Engineer: The target is 2,3-diphosphoglycerate-dependent phosphoglycerate mutase from Actinomycetota: MSLPVENSIVLIRHGETEWSRSGQHTGTTDLPLLPEGEACARRAGDLLQEMNFVAAYSSPMLRARHTAELAGLTDVRIAPELREWDYGGYEGLTTPQIRELTGDPTWEIFKDGTVPGKTPGESVWDVAARVSHVLAEVTPMLDEGNVALVAHGHSLRILTSVFLQMSPRFGMRLLLAPGAVSMLGFHHGQPAIQVWNRQTYAD

The starting nanobody, numbered sequentially along its chain, is: EVQLVESGGGLVQPGGSLRLSCVGSGRSLSLAIMGWYRQAPGQEPEFLARIIFLSLTDYADSVKGRFTISRDLAKSTVYLQMDYLKPEDTAVYYCNAELPRRRKDAWGQGTQVTVSS

The predicted pose of the binder on its target:
């Protein structure tokens, strides 16, 4: 993959954890990276080496902060708004488990949302609003250089939907693998995805 | 400091239209979340509409199809076009800006809209 045409908001989904491997919704639970997730974070860093970053932000969660470090990002600022979707009562459950629990075989987090549990949960619009604050801060910085955002699967998919001026539910259509690198920017003055879900492979 | 000033309220007949304006000043508001709320006497404030990032809009069900939020970034101004007004729309209308870094929202002082025969 070559460098983007212009400066980009560069998105890095944290490396694999036990629950990303199993498909368990991991919002507020602060899990560490698996060894494979650490290796993947380092490989994501190789994709970033040629880029000039004027700022870097991470979700406060351990898995995101550690990924940022392993990817070689420096001077990383914590952005609480980049934290994962608060799944409320669905924290720790897989989609099949939630479908069994609700009796709805078509249940989907982007469509059906969350219920309260140990934490209140969030609507998809709650997540969209808070990640848009990060977009508002970093978008003007693209005049100066690239900006890195290290965060989570759902929060980055929703952030991307907001950047594209699409409904937050459009994130359902944007699959994003652990450790993947994506790039957002402008084309003919319009917000656009420049690179999506780029992965590296061990040999 | 962020300051917001609403205008455009007034008395209108049922079925009529009004366009509210909200002019922002102070620190940049160019990509802030901007919204409109209303409050009738003795009632809780009601969310109406907001514009997120560049142009993503979110509306309360009660006003979908009748109200339209828009912004003019060059003028630091947000508008609420209100069509097919009903007596139930009578309220003080407030402009709101959600500010980054968990700062408290900025609010305008409000503009009265009265829908009456």
């Amino acid at each position: 993959m070559s460098l983007p045409v212009e400066n980009s908001i560069v998105l890095i989904r944290h490396g694999e954890t036990e629950w990303s491997r199993s498909g368990q919704h991991t919002g507020t639970t602060d899990l560490p990276l698996l060894p494979e997730g650490e290796a993947c974070a380092r490989r994501a860093g190789d994709l970033l080496q040629e880029m000039n970053f004027v700022a870097a932000y991470s979700s406060p969660m351990l898995r995101a902060r550690h990924t940022a470090e392993l990817a070689g990002l420096t001077d990383v600022r914590i952005a609480p708004e980049l934290r994962e979707w608060d799944y409320g009562g669905y924290e720790g459950l897989t989609t099949p488990q939630i479908r069994e629990l609700t009796g709805d075989p078509t249940w989907e987090i982007f469509k059906d949302g969350t219920v309260p549990g140990k934490t209140p949960g969030e609507s998809v619009w709650d997540v969209a609003a808070r990640v848009s604050h990060v977009l508002a801060e970093v978008t003007p910085m693209l005049d100066e250089g690239n900006v890195a955002l290290v965060a989570h699967g759902h929060s980055l998919r929703i952030l991307t939907s907001v950047f594209l001026q699409m409904s937050p539910r459009f994130g359902m259509r944007l699959l994003l693998a652990p450790g993947a690198v994506s790039m957002l920017g402008f084309h003919h003055g319009q917000p656009a995805i420049q690179v999506w879900n780029r992965q590296t492979y061990a040999d | 400091e962020v300051q917001l000033v609403e205008s455009g309220g007034g008395l209108v007949q049922p079925g009529g239209s009004l366009r509210l304006s909200c002019v922002g000043s102070g620190r940049s508001l160019s990509l802030a979340i901007m919204g409109w709320y209303r409050q009738a006497p003795g009632q809780e404030p009601e969310f109406l509409a907001r514009i997120i990032f560049l142009s993503l809009t979110d509306y309360a069900d009660s006003v979908k199809g009748r109200f339209t939020i828009s912004r003019d970034l060059a003028k630091s101004t947000v508008y609420l076009q209100m069509d097919y007004l009903k007596p139930e729309d009578t309220a003080v209308y407030y402009c709101n800006a959600e500010l980054p870094r968990r700062r408290k929202d900025a609010w305008g002082q409000g503009t009265q809209v009265t829908v009456s025969s």

Analyst: All structures and outcomes here are computed predictions, not assay measurements.

Engineer: What does F53L/S55K do in the binder's CDR2? F53 rests against the target's L135, T139, V162 and F163, and S55 hydrogen-bonds to target Q165.

Analyst: The predicted effect is strongly negative, and the mutant has no reliable pose. Losing the aromatic ring or replacing a small serine with a long, charged lysine could be responsible. The starting sequence remains the working design.

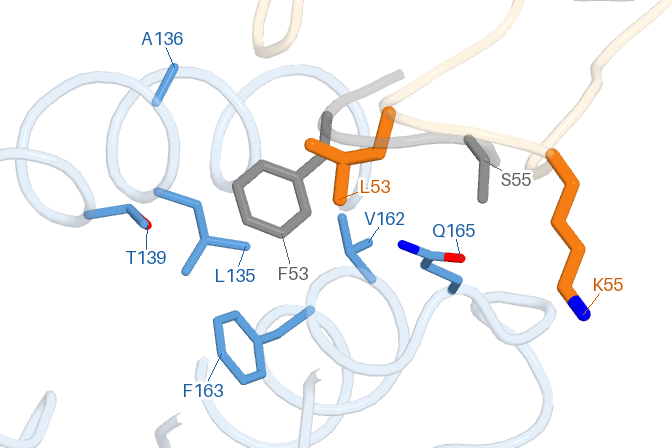
F53L/S55K near target L135, T139, V162, F163 and Q165, with old side chains gray, new ones orange and target residues blue. Each close-up shows one of several predicted models, with close polar atoms joined by dashes; only those that persist from model to model count as bonds in the text.

Engineer: What about F53H alone, at that same mostly hydrophobic patch?

Analyst: It underperforms badly in silico, with no dependable placement on the target. Histidine is aromatic but smaller and more polar than phenylalanine, so it probably suits these nonpolar neighbors poorly.

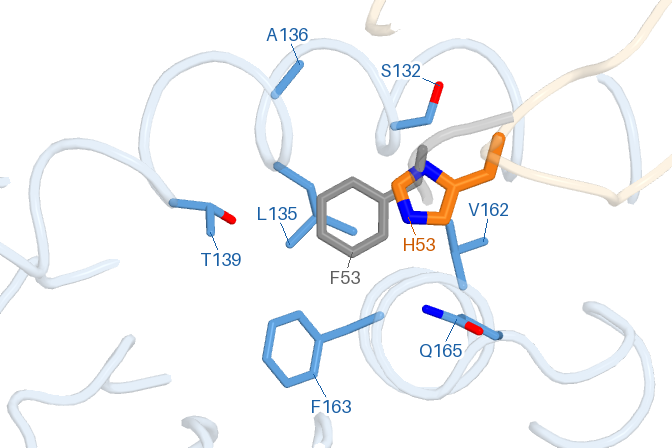
F53H beside target L135, T139, V162 and F163.

Engineer: Next is I33V/L56G. The binder's I33, in CDR1, meets target A129 and H133, while its L56, in CDR2, lies against W125, V162 and P168.

Analyst: The predicted effect is large and negative, and the pose is uncertain. Valine trims just one carbon, whereas glycine removes a whole side chain and loosens the backbone. L56G is the likelier cause, though this mutant doesn't separate them.

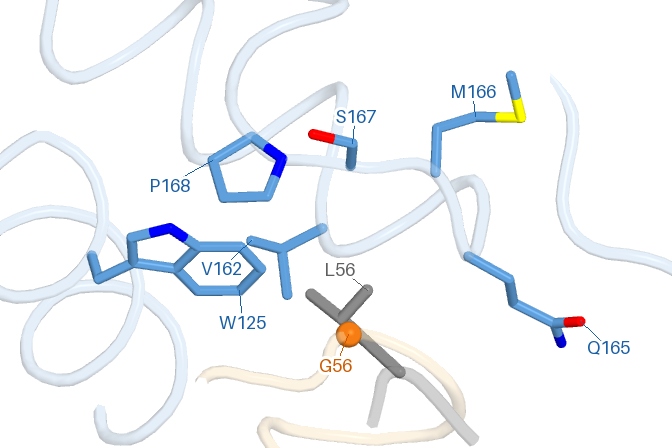
L56G with target W125, V162, Q165 and P168.

Engineer: And L56W/L99P? That enlarges the side chain beside target W125 and V162, and replaces a CDR3 leucine that only grazes H133.

Analyst: This mutant underperforms by a wide margin in silico, and no clear binding mode emerges. Tryptophan may be too bulky, or proline may distort CDR3.

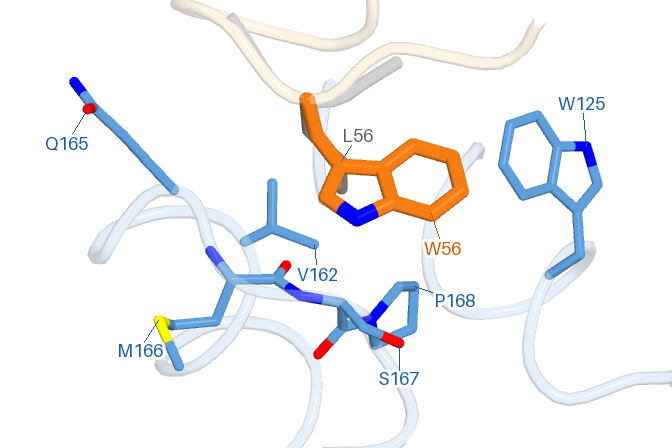
L56W near target W125, V162, Q165 and P168.

Engineer: How does L56S/D58E fare? Both original CDR2 residues touch the target's W125.

Analyst: Its predicted effect is sharply negative, again without a trustworthy pose. A small, polar serine would cover little of the surface that leucine covers. I suspect that more than the lengthened acid, but neither substitution is isolated.

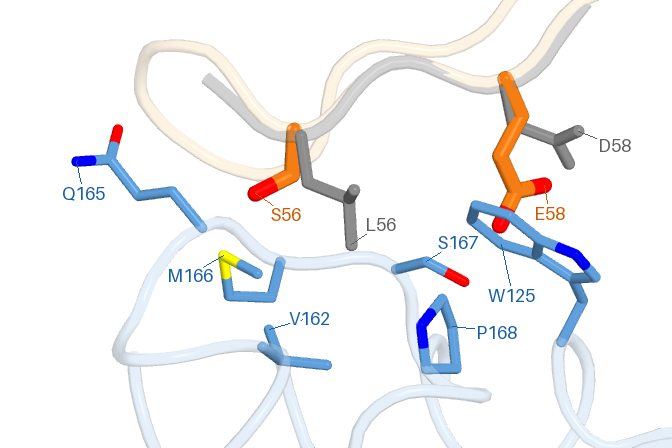
L56S/D58E laid onto the working design's pose, near target W125, V162 and P168.

Engineer: Take F53Y, which adds a hydroxyl to the ring facing target L135, T139, V162 and F163.

Analyst: The predicted effect is neutral, so the working design keeps phenylalanine. Y53 holds on to L135, V162 and F163 and hydrogen-bonds to T139, while the binder's L56 loses P168. The ring seems to preserve the fit, with threonine accommodating the added polarity.

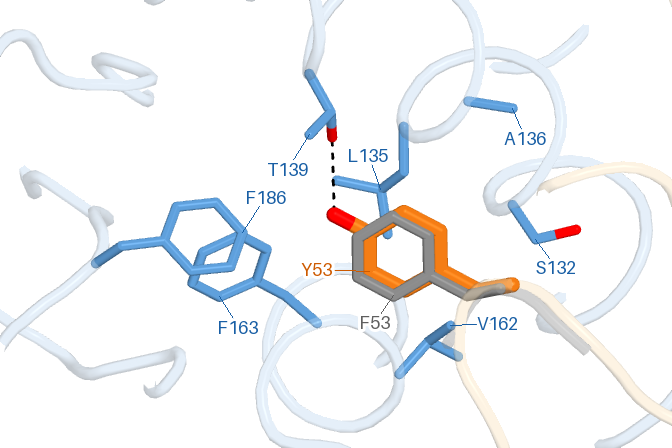
F53Y among target L135, T139, V162 and F163.

Engineer: What happens with I33S, where isoleucine lies on the target helix at A129 and H133?

Analyst: It underperforms in silico. S33 gives up that packing for a hydrogen bond to target S132, and the binder's F53 picks up A136. The new bond apparently doesn't repay the lost nonpolar contact.

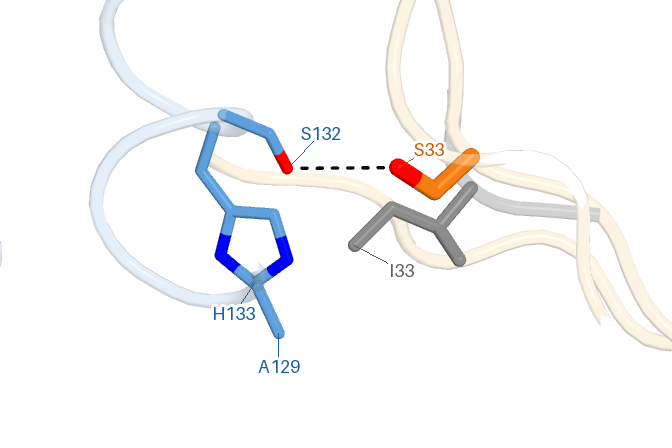
I33S facing target A129, S132 and H133.

Engineer: Consider L31S/S55L. L31 in CDR1 contacts target A136, and S55 bonds to Q165 through both backbone and side chain.

Analyst: Here the predicted effect is negative. S31 merely brushes H133, L55 keeps only the backbone bond, and the binder's L56 leaves P168. Its I52 gains contacts with A129 and S132, and F53 a backbone bond to Q165, but these seem not to offset the losses. Either substitution could be the costly one.

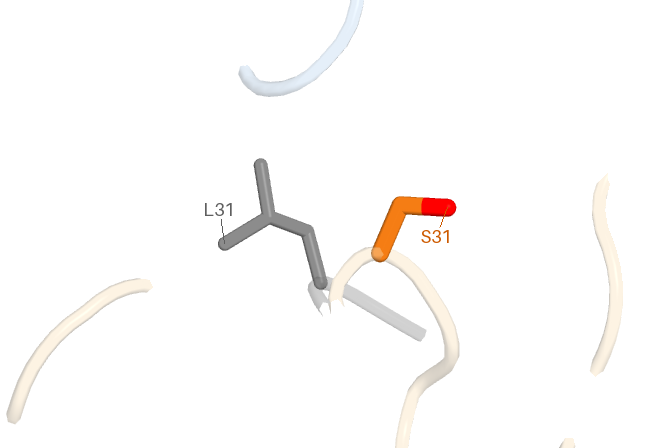
L31S, with the old binder laid onto the new pose and no target residue close enough to draw.

Engineer: What of I33Y/R101Y? I33 sits against target A129 and H133, and R101 in CDR3 forms a salt bridge with E137.

Analyst: The mutant underperforms heavily in silico and cannot be placed with confidence. Tyrosine may crowd the helix at binder position 33, and at 101 it removes the charge that pairs with E137. Their shares of the loss are unknown.

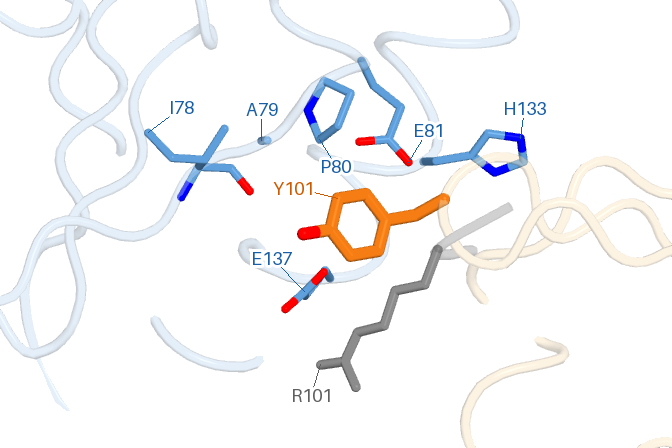
R101Y laid onto the working design's pose, near target E81, H133 and E137.

Engineer: Now R50H/F53L, both in CDR2. R50 makes only glancing contact with target W125 and A129, and F53 occupies the patch around L135 and F163.

Analyst: A large negative effect is predicted, with no settled pose. F53L is a suspect because it removes a closely packed ring, although shortening the arginine could also matter.

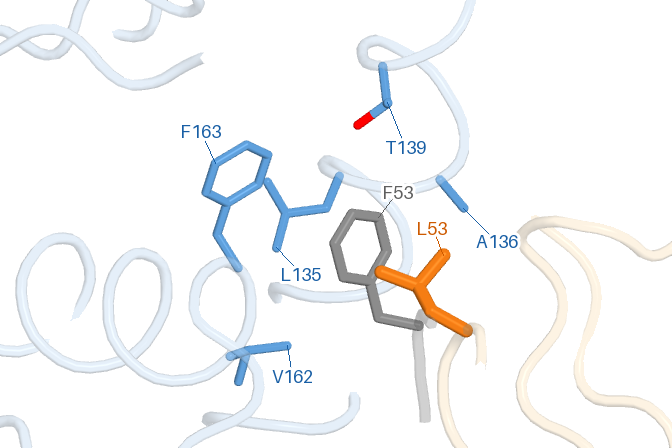
F53L laid onto the working design's pose, beside target L135, T139, V162 and F163.

Engineer: Then what does F53L do by itself against that patch?

Analyst: It underperforms severely in silico, also without a reliable pose. This substitution alone is enough to account for the losses of F53L/S55K and R50H/F53L. Since tyrosine is tolerated and leucine and histidine are not, the site seems to need a broad, six-membered aromatic ring.

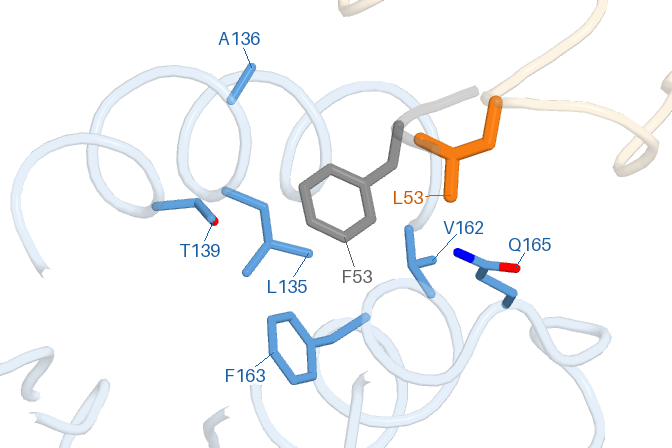
F53L with target L135, T139, V162, F163 and Q165.

Engineer: How about R102M? That CDR3 arginine has only a marginal contact with target E81.

Analyst: Performance in silico is essentially unchanged, and the working design keeps arginine. M102 makes no consistent contact with the target, so the position probably contributes little in this pose.

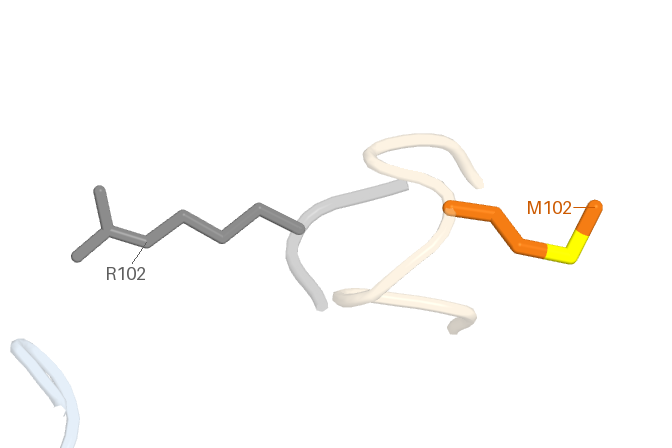
R102M, with the old binder laid onto the new pose and no target residue near enough to show.

Engineer: I33M/L56I keeps both positions hydrophobic. I33 touches target A129 and H133, and L56 touches W125, V162 and P168. What follows?

Analyst: The predicted effect is negative. M33 retains A129 but loses H133, I56 trades P168 for Q165, and the binder's S55 loses its backbone bond to Q165. Side-chain shape seems to matter at one or both positions.

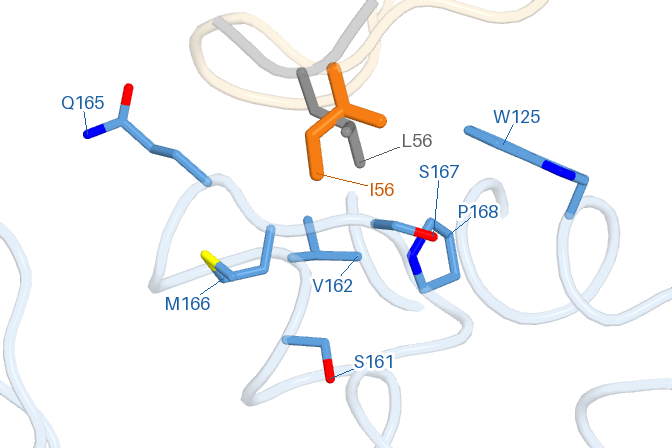
L56I near target W125, V162, Q165 and P168.

Engineer: And F53L/T57M/E98L? Besides F53 in its patch, this replaces T57, which skims target W125 from CDR2, and E98, which hydrogen-bonds to H133 from CDR3.

Analyst: It underperforms greatly in silico, with no credible pose. F53L does that unaided, so we learn only that the other substitutions fail to rescue it.

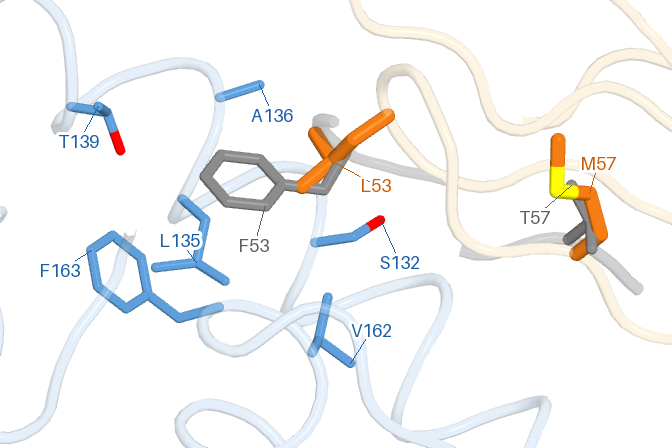
F53L/T57M, with target L135, T139, V162 and F163 drawn.

Engineer: What about A32N/I33V/F53Y? A32 in CDR1 has no stable target contact, I33 meets A129 and H133, and F53 lies among L135, T139, V162 and F163.

Analyst: This mutant outperforms the working design in silico and replaces it. N32 lightly touches H133, V33 keeps isoleucine's contacts, and Y53 hydrogen-bonds to T139. Elsewhere in the binder, R50 now lies against W125 and forms a salt bridge with D126, I52 reaches A129, and S55 loses its backbone bond to Q165. The smaller valine may let the helix sit closer, but F53Y alone is neutral and the others aren't isolated, so the credit goes to the combination.

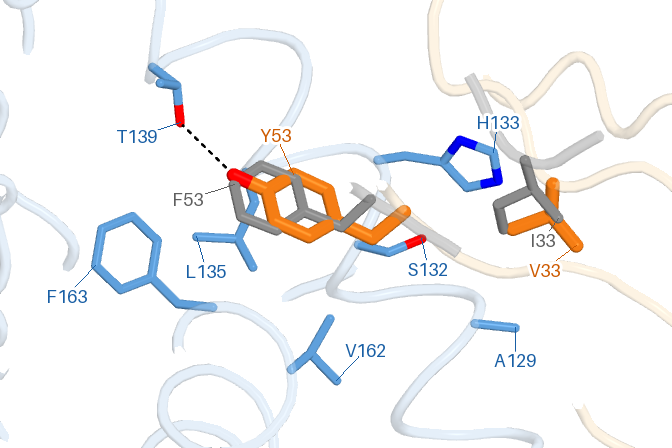
F53Y and I33V with target A129, H133, L135, T139, V162 and F163.

Engineer: On that background, what does N32V do, replacing the asparagine that just reaches target H133?

Analyst: The predicted effect is positive, and the working design takes the valine. V32 settles against S132 and A136, and the binder's R102 gains contact with P80. A compact nonpolar side chain likely suits these small helix residues better than a polar amide does.

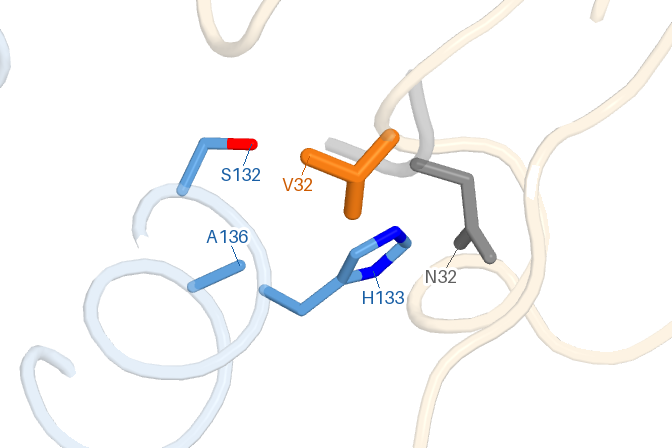
N32V beside target S132, H133 and A136.

Engineer: Next, I52L/D58E in CDR2. I52 contacts target W125 and A129, and D58 contacts W125.

Analyst: It outperforms in silico, so both substitutions are carried forward. L52 keeps those contacts and adds A128, while E58 stays on W125. The binder's L29 gains E137, and its Y53 gains a backbone bond to S132. Leucine's branching may fit the helix better, though glutamate could share the credit. Its tolerance here also points to serine as the problem in L56S/D58E.

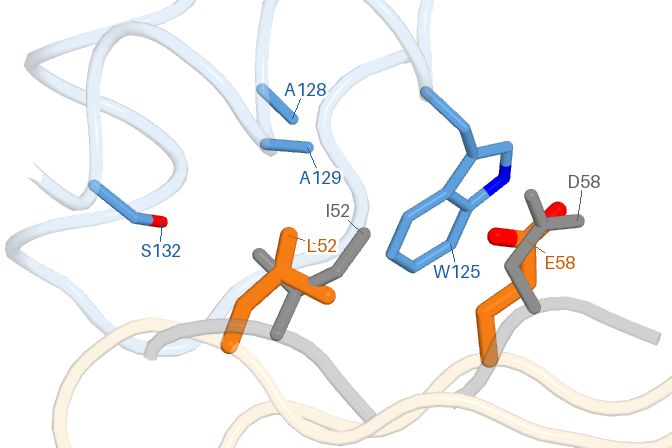
I52L/D58E near target W125, A128, A129 and S132.

Engineer: What about E58W/L99S/R101L? E58 lies on target W125, L99 grazes H133, and R101 now makes a backbone hydrogen bond to E81.

Analyst: The predicted effect is strongly negative, so the working design stands. W58 still meets W125, S99 has no lasting contact, and L101 rests on E137 without the bond to E81. CDR1 contacts shift too: L29 loses A136 and E137, and V32 loses S132, while L31 gains A136 and P140, and V33 gains S132. Putting leucine beside target acids in place of arginine may hurt, but the contacts don't single out a cause.

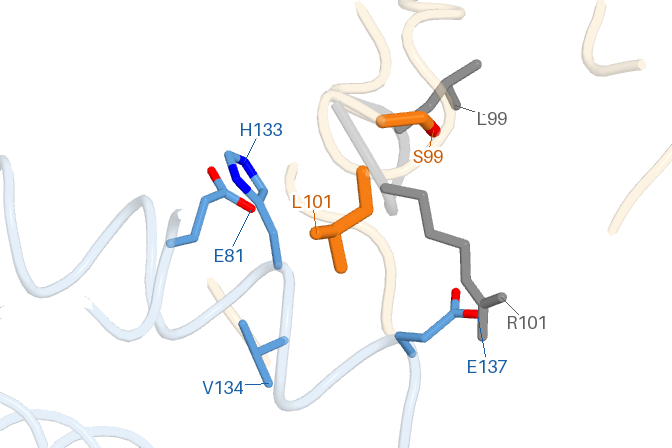
R101L and L99S near target E81, H133 and E137, with the old binder laid onto the new pose.

Engineer: Which design comes out best overall?

Analyst: The one carrying A32V/I33V/I52L/F53Y/D58E, which far outperforms the start in silico and has a confidently predicted interface. Its sequence is: EVQLVESGGGLVQPGGSLRLSCVGSGRSLSLVVMGWYRQAPGQEPEFLARILYLSLTEYADSVKGRFTISRDLAKSTVYLQMDYLKPEDTAVYYCNAELPRRRKDAWGQGTQVTVSS

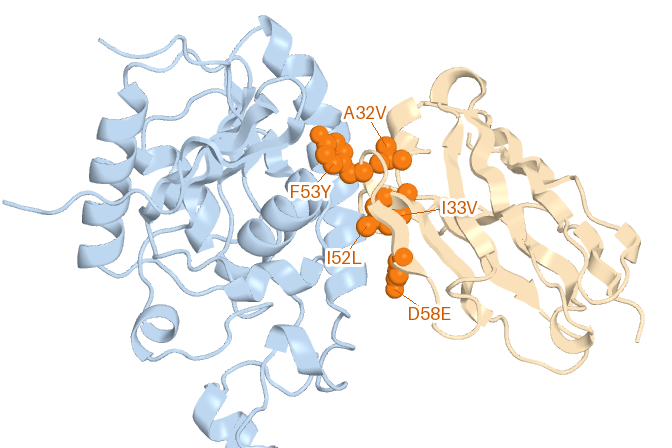
The final complex, with the target pale blue, the binder pale orange and side chains that differ from the start as orange spheres.

Engineer: So what does this target want from a binder?

Analyst: Above all, the predictions favor phenylalanine or tyrosine at binder position 53, against target L135, T139, V162 and F163. Along the helix running through A128, A129, S132, H133 and A136, they favor modest aliphatic side chains: valine at binder positions 32 and 33, and leucine at 52. Leucine at 56 covers target W125 and V162, and every mutant replacing it underperforms, though always alongside another substitution.

Polar contacts surround that core in the modelled complex. The binder's R50 pairs with D126, S55 bonds to Q165, and the backbones of E98 and R101 bond to H133 and E81. Position 58 accepts either acid beside W125, and 102 appears tolerant.

The predictions argue most clearly against leucine or histidine at binder position 53 and serine at 33. With less certainty, they also disfavor long or bulky residues at 33, very small or very large ones at 56, and losing the arginine at 101.